Side-chain recognition between a minibinder and spore-associated protein A

The target is spore-associated protein A from Actinomycetes, possibly a single domain of it, and its designed partner is a minibinder of 71 residues. All structures and changes in binding described here come from computation, with nothing measured at the bench.

Target sequence: MKNSLRTLLVATVACAGLGAGAVASPAVAAANPYTAKSVCGSGYYQVDRHRAPSGASTTYLMYNGSSNCVVTIKNRDVGTPTHVWASLQRQSPYAIAKDDGGPYAYYAGPVRLRAKATCVKWGGGPGSTSGSRGDLFVSGWGHCG

Starting binder sequence: SRAARRAEFEALVTKFRKKVQPLSPEERAAIQGKYERVVELEDKLYEAFDEGDDAKIKELLKQLRDVVNSN

The site on the target has three main parts. Loop residues P33 and Y34 lead into a short helix bearing S38 and V39. Strand residue D99 accompanies a loop carrying Y104, Y107, G109 and P110. That loop continues into a strand presenting R112, L113 and R114.

The binder's first helix meets D99 and the tyrosine-rich loop, while its second helix stretches from the target's P33 to R114. Each candidate is compared with the template, the best design so far, which at first is the starting binder.

1. D43N removes a negative charge from the binder's second helix, where D43 only grazes the target's N64 and S67. Computed binding is essentially unchanged. The asparagine lightly brushes target residues Y44, N64 and R112, and binder E47 ceases to rest against target R114. The charge appears dispensable in this template, which is retained.

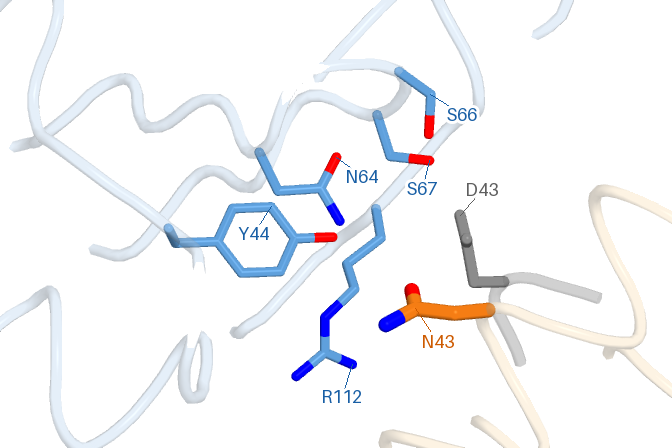
Binder edit D43N, with the old side chain in gray, the new one in orange and target residues, including Y44, N64 and R112, in blue. The close-ups each come from a single predicted structure, whose polar contacts are dashed; only those that persist from model to model count as bonds in the text.

2. R28M replaces a second-helix arginine that lies against target Y34 and hydrogen-bonds to the backbone of target S38. The modelled interface holds about level, and the edit is not kept. Methionine preserves the contact with Y34 but gives up the hydrogen bond, and binder E47 loses its packing against target R114. A long, flexible chain beside the aromatic ring seems to be enough.

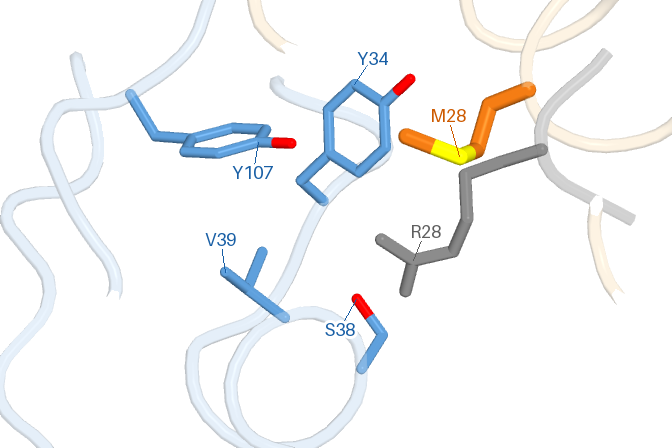
Binder edit R28M with target residues Y34, S38, V39 and Y107.

3. Q21Y puts an aromatic ring in the first helix, where the glutamine nestles against target Y104 and Y107 and hydrogen-bonds to target D99 and the G109 backbone. The edit is predicted to impair binding. The model cannot place this candidate reliably, so its contacts are unknown. Tyrosine may be too bulky or rigid for a space that suits a slender amide.

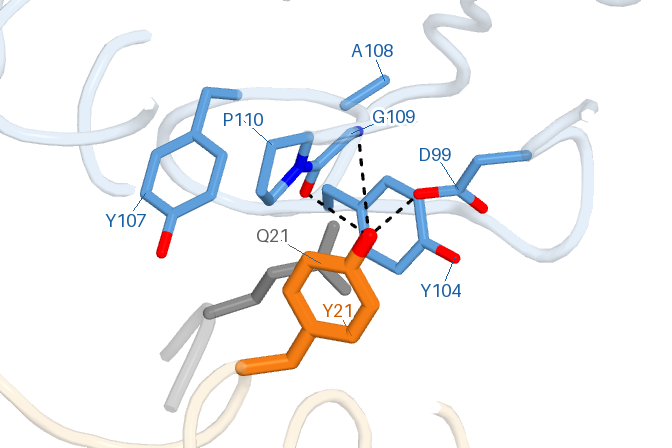
Binder edit Q21Y with target residues D99, Y104, Y107 and G109.

4. E36L exchanges a second-helix glutamate, which has no persistent contact with the target, for a hydrophobic residue. This candidate is less likely to bind, by the model. No dependable arrangement of the complex emerges, and the template's contacts do not explain the loss.

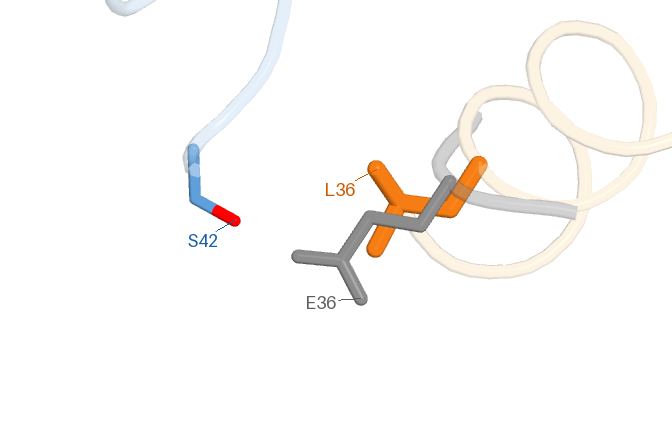
Binder edit E36L with target residue S42.

5. R17S shortens a first-helix arginine that lies along target D99, G109 and P110 and forms a salt bridge with D99. Computed binding goes down. The binder's placement becomes uncertain. Serine is probably too short to replace either the packing or the polar reach of arginine.

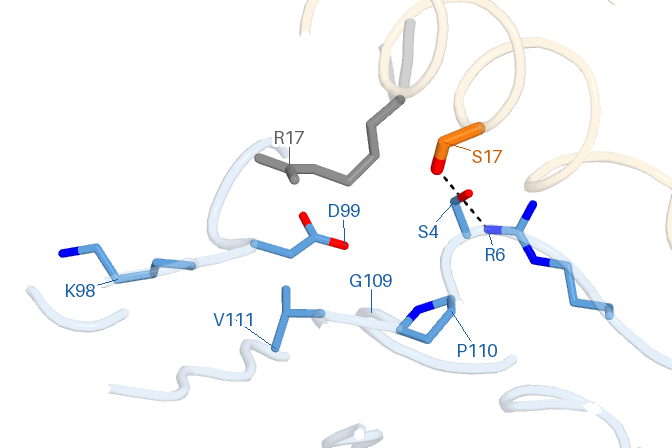
Binder edit R17S with target residues K98, D99, G109 and P110.

6. Q21W substitutes tryptophan for the glutamine that engages the target's D99, Y104, Y107 and G109. The modelled interface deteriorates sharply. There is no trustworthy geometry to inspect, but an indole is much larger than an amide and lacks its hydrogen-bond-accepting oxygen, so a poor fit at the tyrosine-rich loop is plausible.

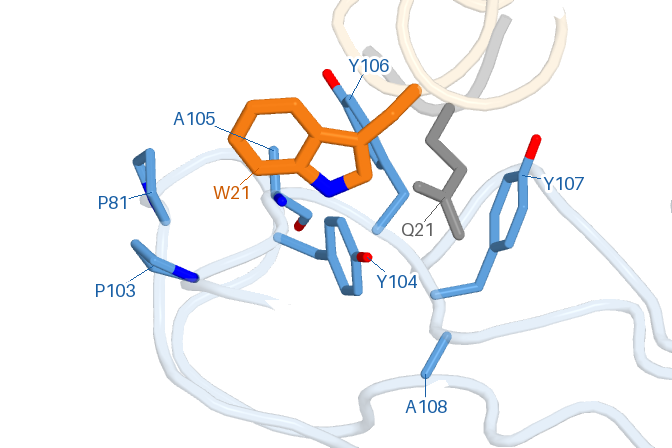
Binder edit Q21W with target residues Y104, Y106 and Y107.

7. R28L places leucine where the binder's arginine meets target Y34 and the S38 backbone. By the model, the candidate is less likely to bind. Leucine still touches Y34, while binder R17 trades its packing against target P110 for a hydrogen bond to that residue's backbone. Methionine also lacks the charge and the bond to S38, yet is tolerated, so leucine's shorter, branched shape is the likelier cause.

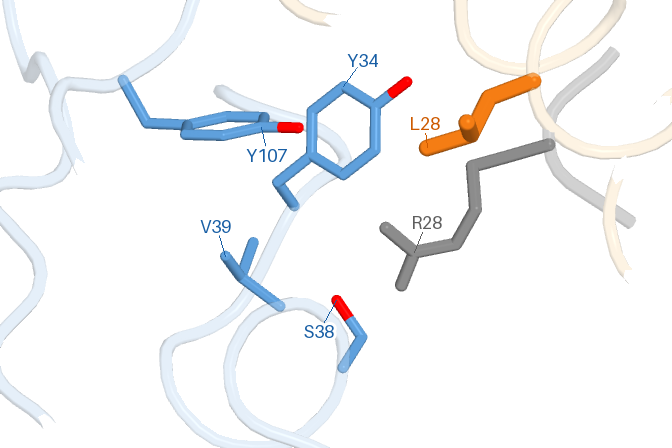
Binder edit R28L with target residues Y34, S38, V39 and Y107.

8. P25Y alters the beginning of the second helix, where proline rests against target P33. Binding is predicted to be impaired. The new contacts cannot be assigned with confidence. Proline often suits the first turn of a helix, and its compact ring may also steady the preceding binder residues, L23 and S24, whose backbones hydrogen-bond to target Y34.

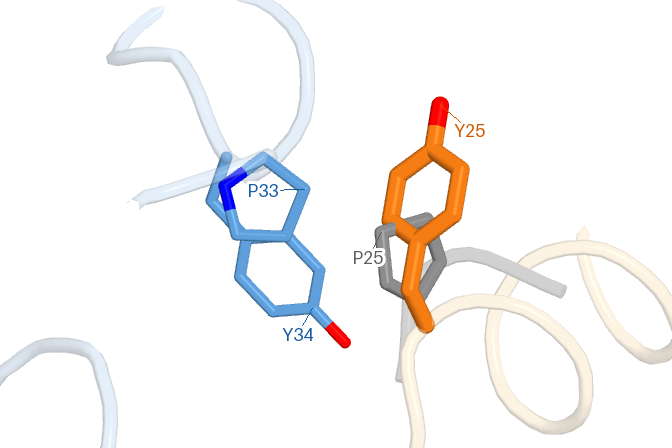
Binder edit P25Y with target residues P33 and Y34.

9. V20L enlarges a first-helix valine that makes only glancing contact with target Y107. The modelled interface deteriorates, and the binder has no well-defined position on the target. One reading is that there is little room for extra hydrophobic bulk beside Y107.

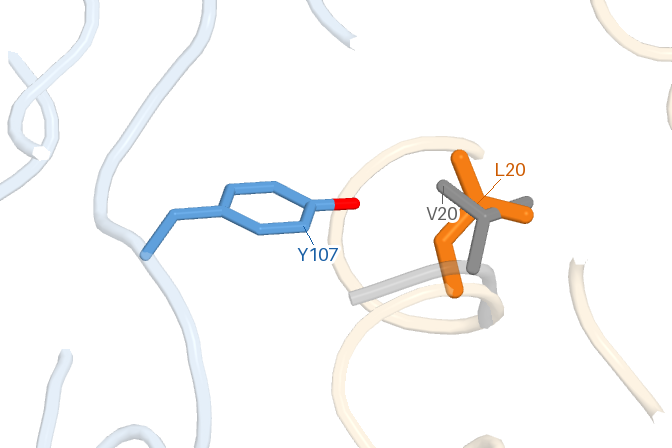
Binder edit V20L with target residue Y107.

10. R17Y introduces tyrosine in place of the arginine that pairs with target D99 and covers G109 and P110. Computed binding stays about the same, and the template stands. The tyrosine leans on target P110 and hydrogen-bonds to target R112. Elsewhere, binder D43 gains a hydrogen bond to target Y44, and binder Y46 loses its packing with target L113. The salt bridge appears replaceable when a large side chain keeps some packing and finds another polar partner.

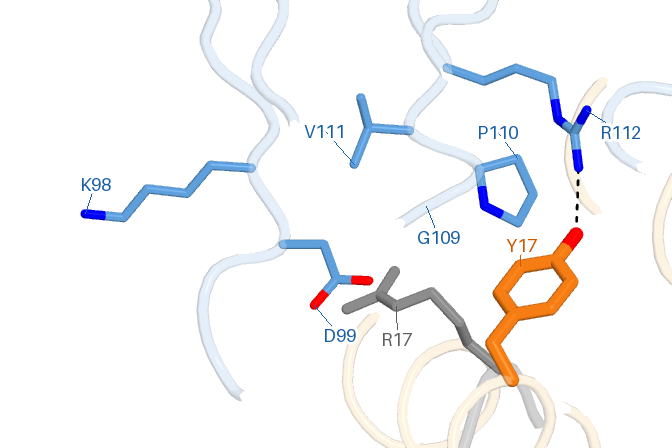
Binder edit R17Y with target residues D99, P110 and R112.

11. D43P sets a proline within the second helix, replacing the aspartate that skims target N64 and S67. The candidate is about as likely to bind as the template, by the model, and is not adopted. Proline sits against target R114, binder Q21 gains a hydrogen bond to target Y104, and binder R17 loses its packing with target P110. Proline usually strains a helix, so gains and costs may cancel here.

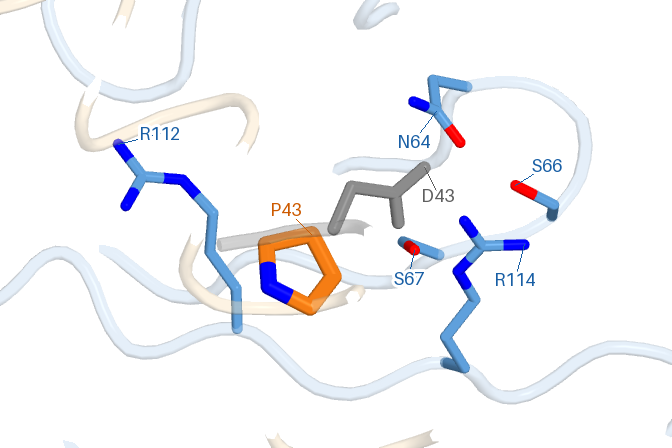
Binder edit D43P with target residues N64, S67, R112 and R114.

12. V20S puts a small polar residue in place of the valine at the edge of target Y107. Computed binding goes up markedly, and this candidate becomes the template. Serine, too, only grazes Y107, so the contacts do not account for the gain. Taken with V20L, the result suggests that less bulk or more polarity helps the first helix settle against the target loop.

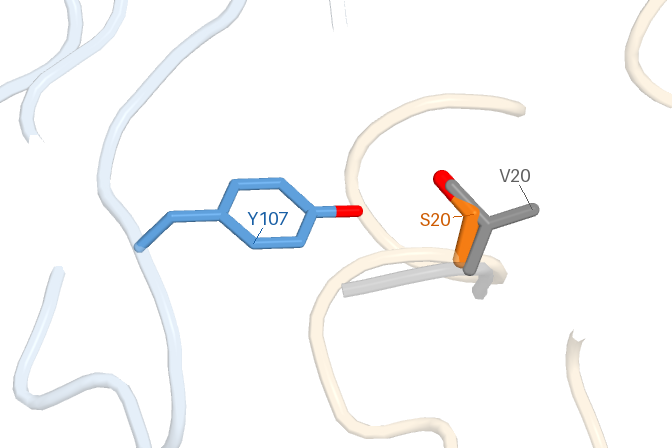
Binder edit V20S with target residue Y107.

13. Y46M replaces a second-helix tyrosine that, in the current template, lies against target R112 and R114 and hydrogen-bonds to the R112 backbone. The modelled interface improves greatly, and the edit joins V20S in the template. Methionine forgoes the hydrogen bond but fits against R112, L113 and R114 together. Its flexible, nonpolar chain probably follows this strand, including the aliphatic stems of the arginines, better than a rigid ring does.

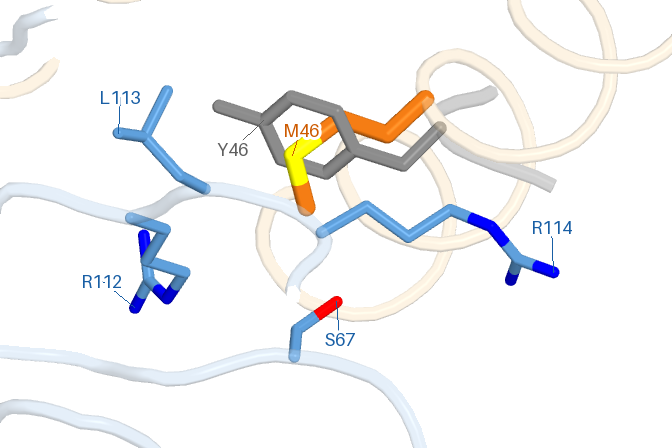
Binder edit Y46M with target residues S67, R112, L113 and R114.

14. Q21Y is now made in the V20S/Y46M template, where the glutamine still hydrogen-bonds to target D99 and the G109 backbone and lies against Y104 and Y107. The edit is predicted to impair binding severely. Yet tyrosine keeps these interactions, binder R17 gains a hydrogen bond to the backbone of target P110, and binder P25 meets target Y106. The contacts leave the loss unexplained, but glutamine is preferred to tyrosine in both templates.

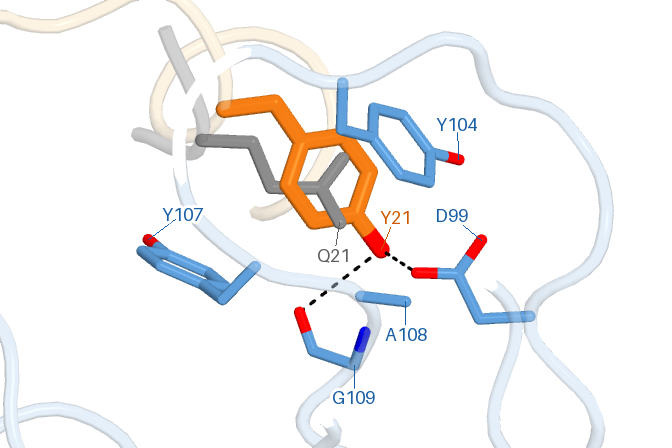
Binder edit Q21Y with target residues D99, Y104, Y107, A108 and G109.

15. R17E reverses the charge of the binder residue that forms a salt bridge with target D99 and lies over G109 and P110. The candidate is far less likely to bind, by the model, and its docking is unresolved. Since neutral tyrosine is tolerated in the earlier template, loss of the positive charge is probably not the whole cause. Glutamate likely repels D99 while also offering less surface for packing.

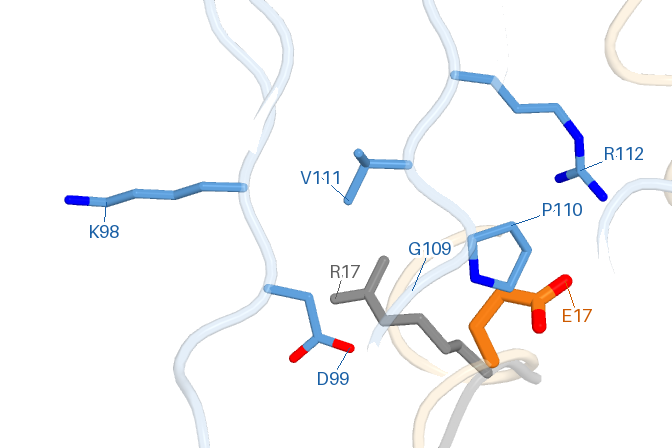
Binder edit R17E with target residues K98, D99, P110 and R112.

16. D43K reverses the charge of the second-helix aspartate, which in this template hydrogen-bonds to target Y44 and N64. Computed binding goes down steeply. Lysine loses those bonds and merely brushes N64, and its positive charge may be unwelcome near target R112. Asparagine and proline are tolerated in a template that lacks these bonds, so the difference could reflect the new setting as well as lysine itself.

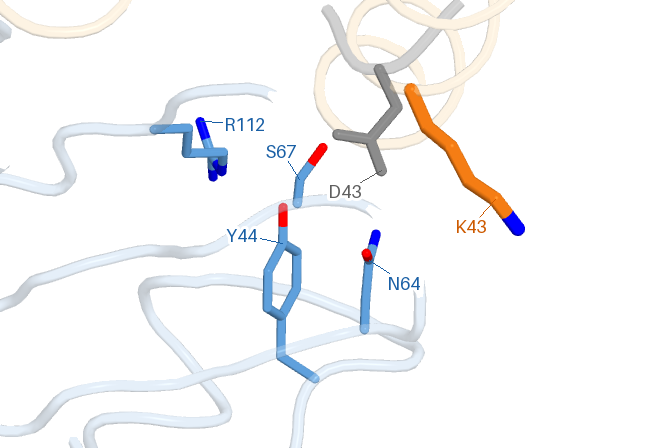
Binder edit D43K with target residues Y44, N64, S67 and R112.

17. Y35W enlarges a second-helix tyrosine that rests on target V39 and hydrogen-bonds to its backbone. The modelled interface deteriorates. Tryptophan keeps both kinds of interaction, so the contacts offer no clear reason; the larger ring may make them with poorer geometry.

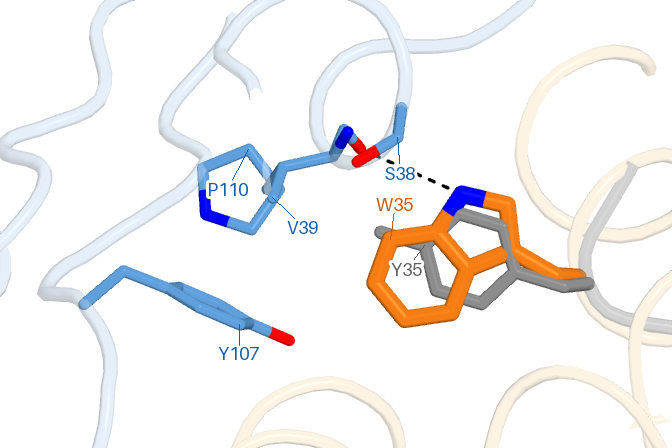
Binder edit Y35W with target residues S38, V39, Y107 and P110.

The best design overall is V20S/Y46M. Its interface is modelled with confidence, and it is predicted to be far more likely to bind than the starting binder.

Final binder sequence: SRAARRAEFEALVTKFRKKSQPLSPEERAAIQGKYERVVELEDKLMEAFDEGDDAKIKELLKQLRDVVNSN

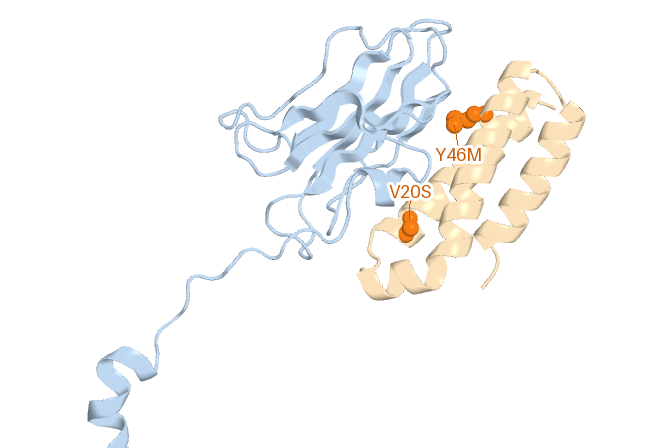
The whole final complex, with the target in pale blue, the binder in pale orange and the side chains changed by V20S/Y46M as orange spheres.

At the target's D99 and tyrosine-rich loop, the predictions favor a small polar serine at binder position 20 beside a slender, hydrogen-bonding glutamine at 21. Binder position 17 does best with a large side chain that both covers target P110 and reaches a polar partner, as arginine does and as tyrosine does in the starting template. Along the target strand from R112 to R114, they favor flexible, nonpolar methionine at binder position 46. Acidic binder residues surround it in the final model: E42 and D50 form salt bridges with target R112 and R114 respectively, though neither is tested by an edit, and D43 hydrogen-bonds to target Y44 and N64.

Around the target's short helix and adjoining loops, the predictions favor proline at binder position 25, a long unbranched arginine or methionine at 28, tyrosine at 35, and glutamate at 36, which hydrogen-bonds to target S42 in the final model. On the binder, they disfavor serine or glutamate at 17, leucine at 20, 28 or 36, large aromatic rings at 21, tyrosine at 25, tryptophan at 35 and lysine at 43.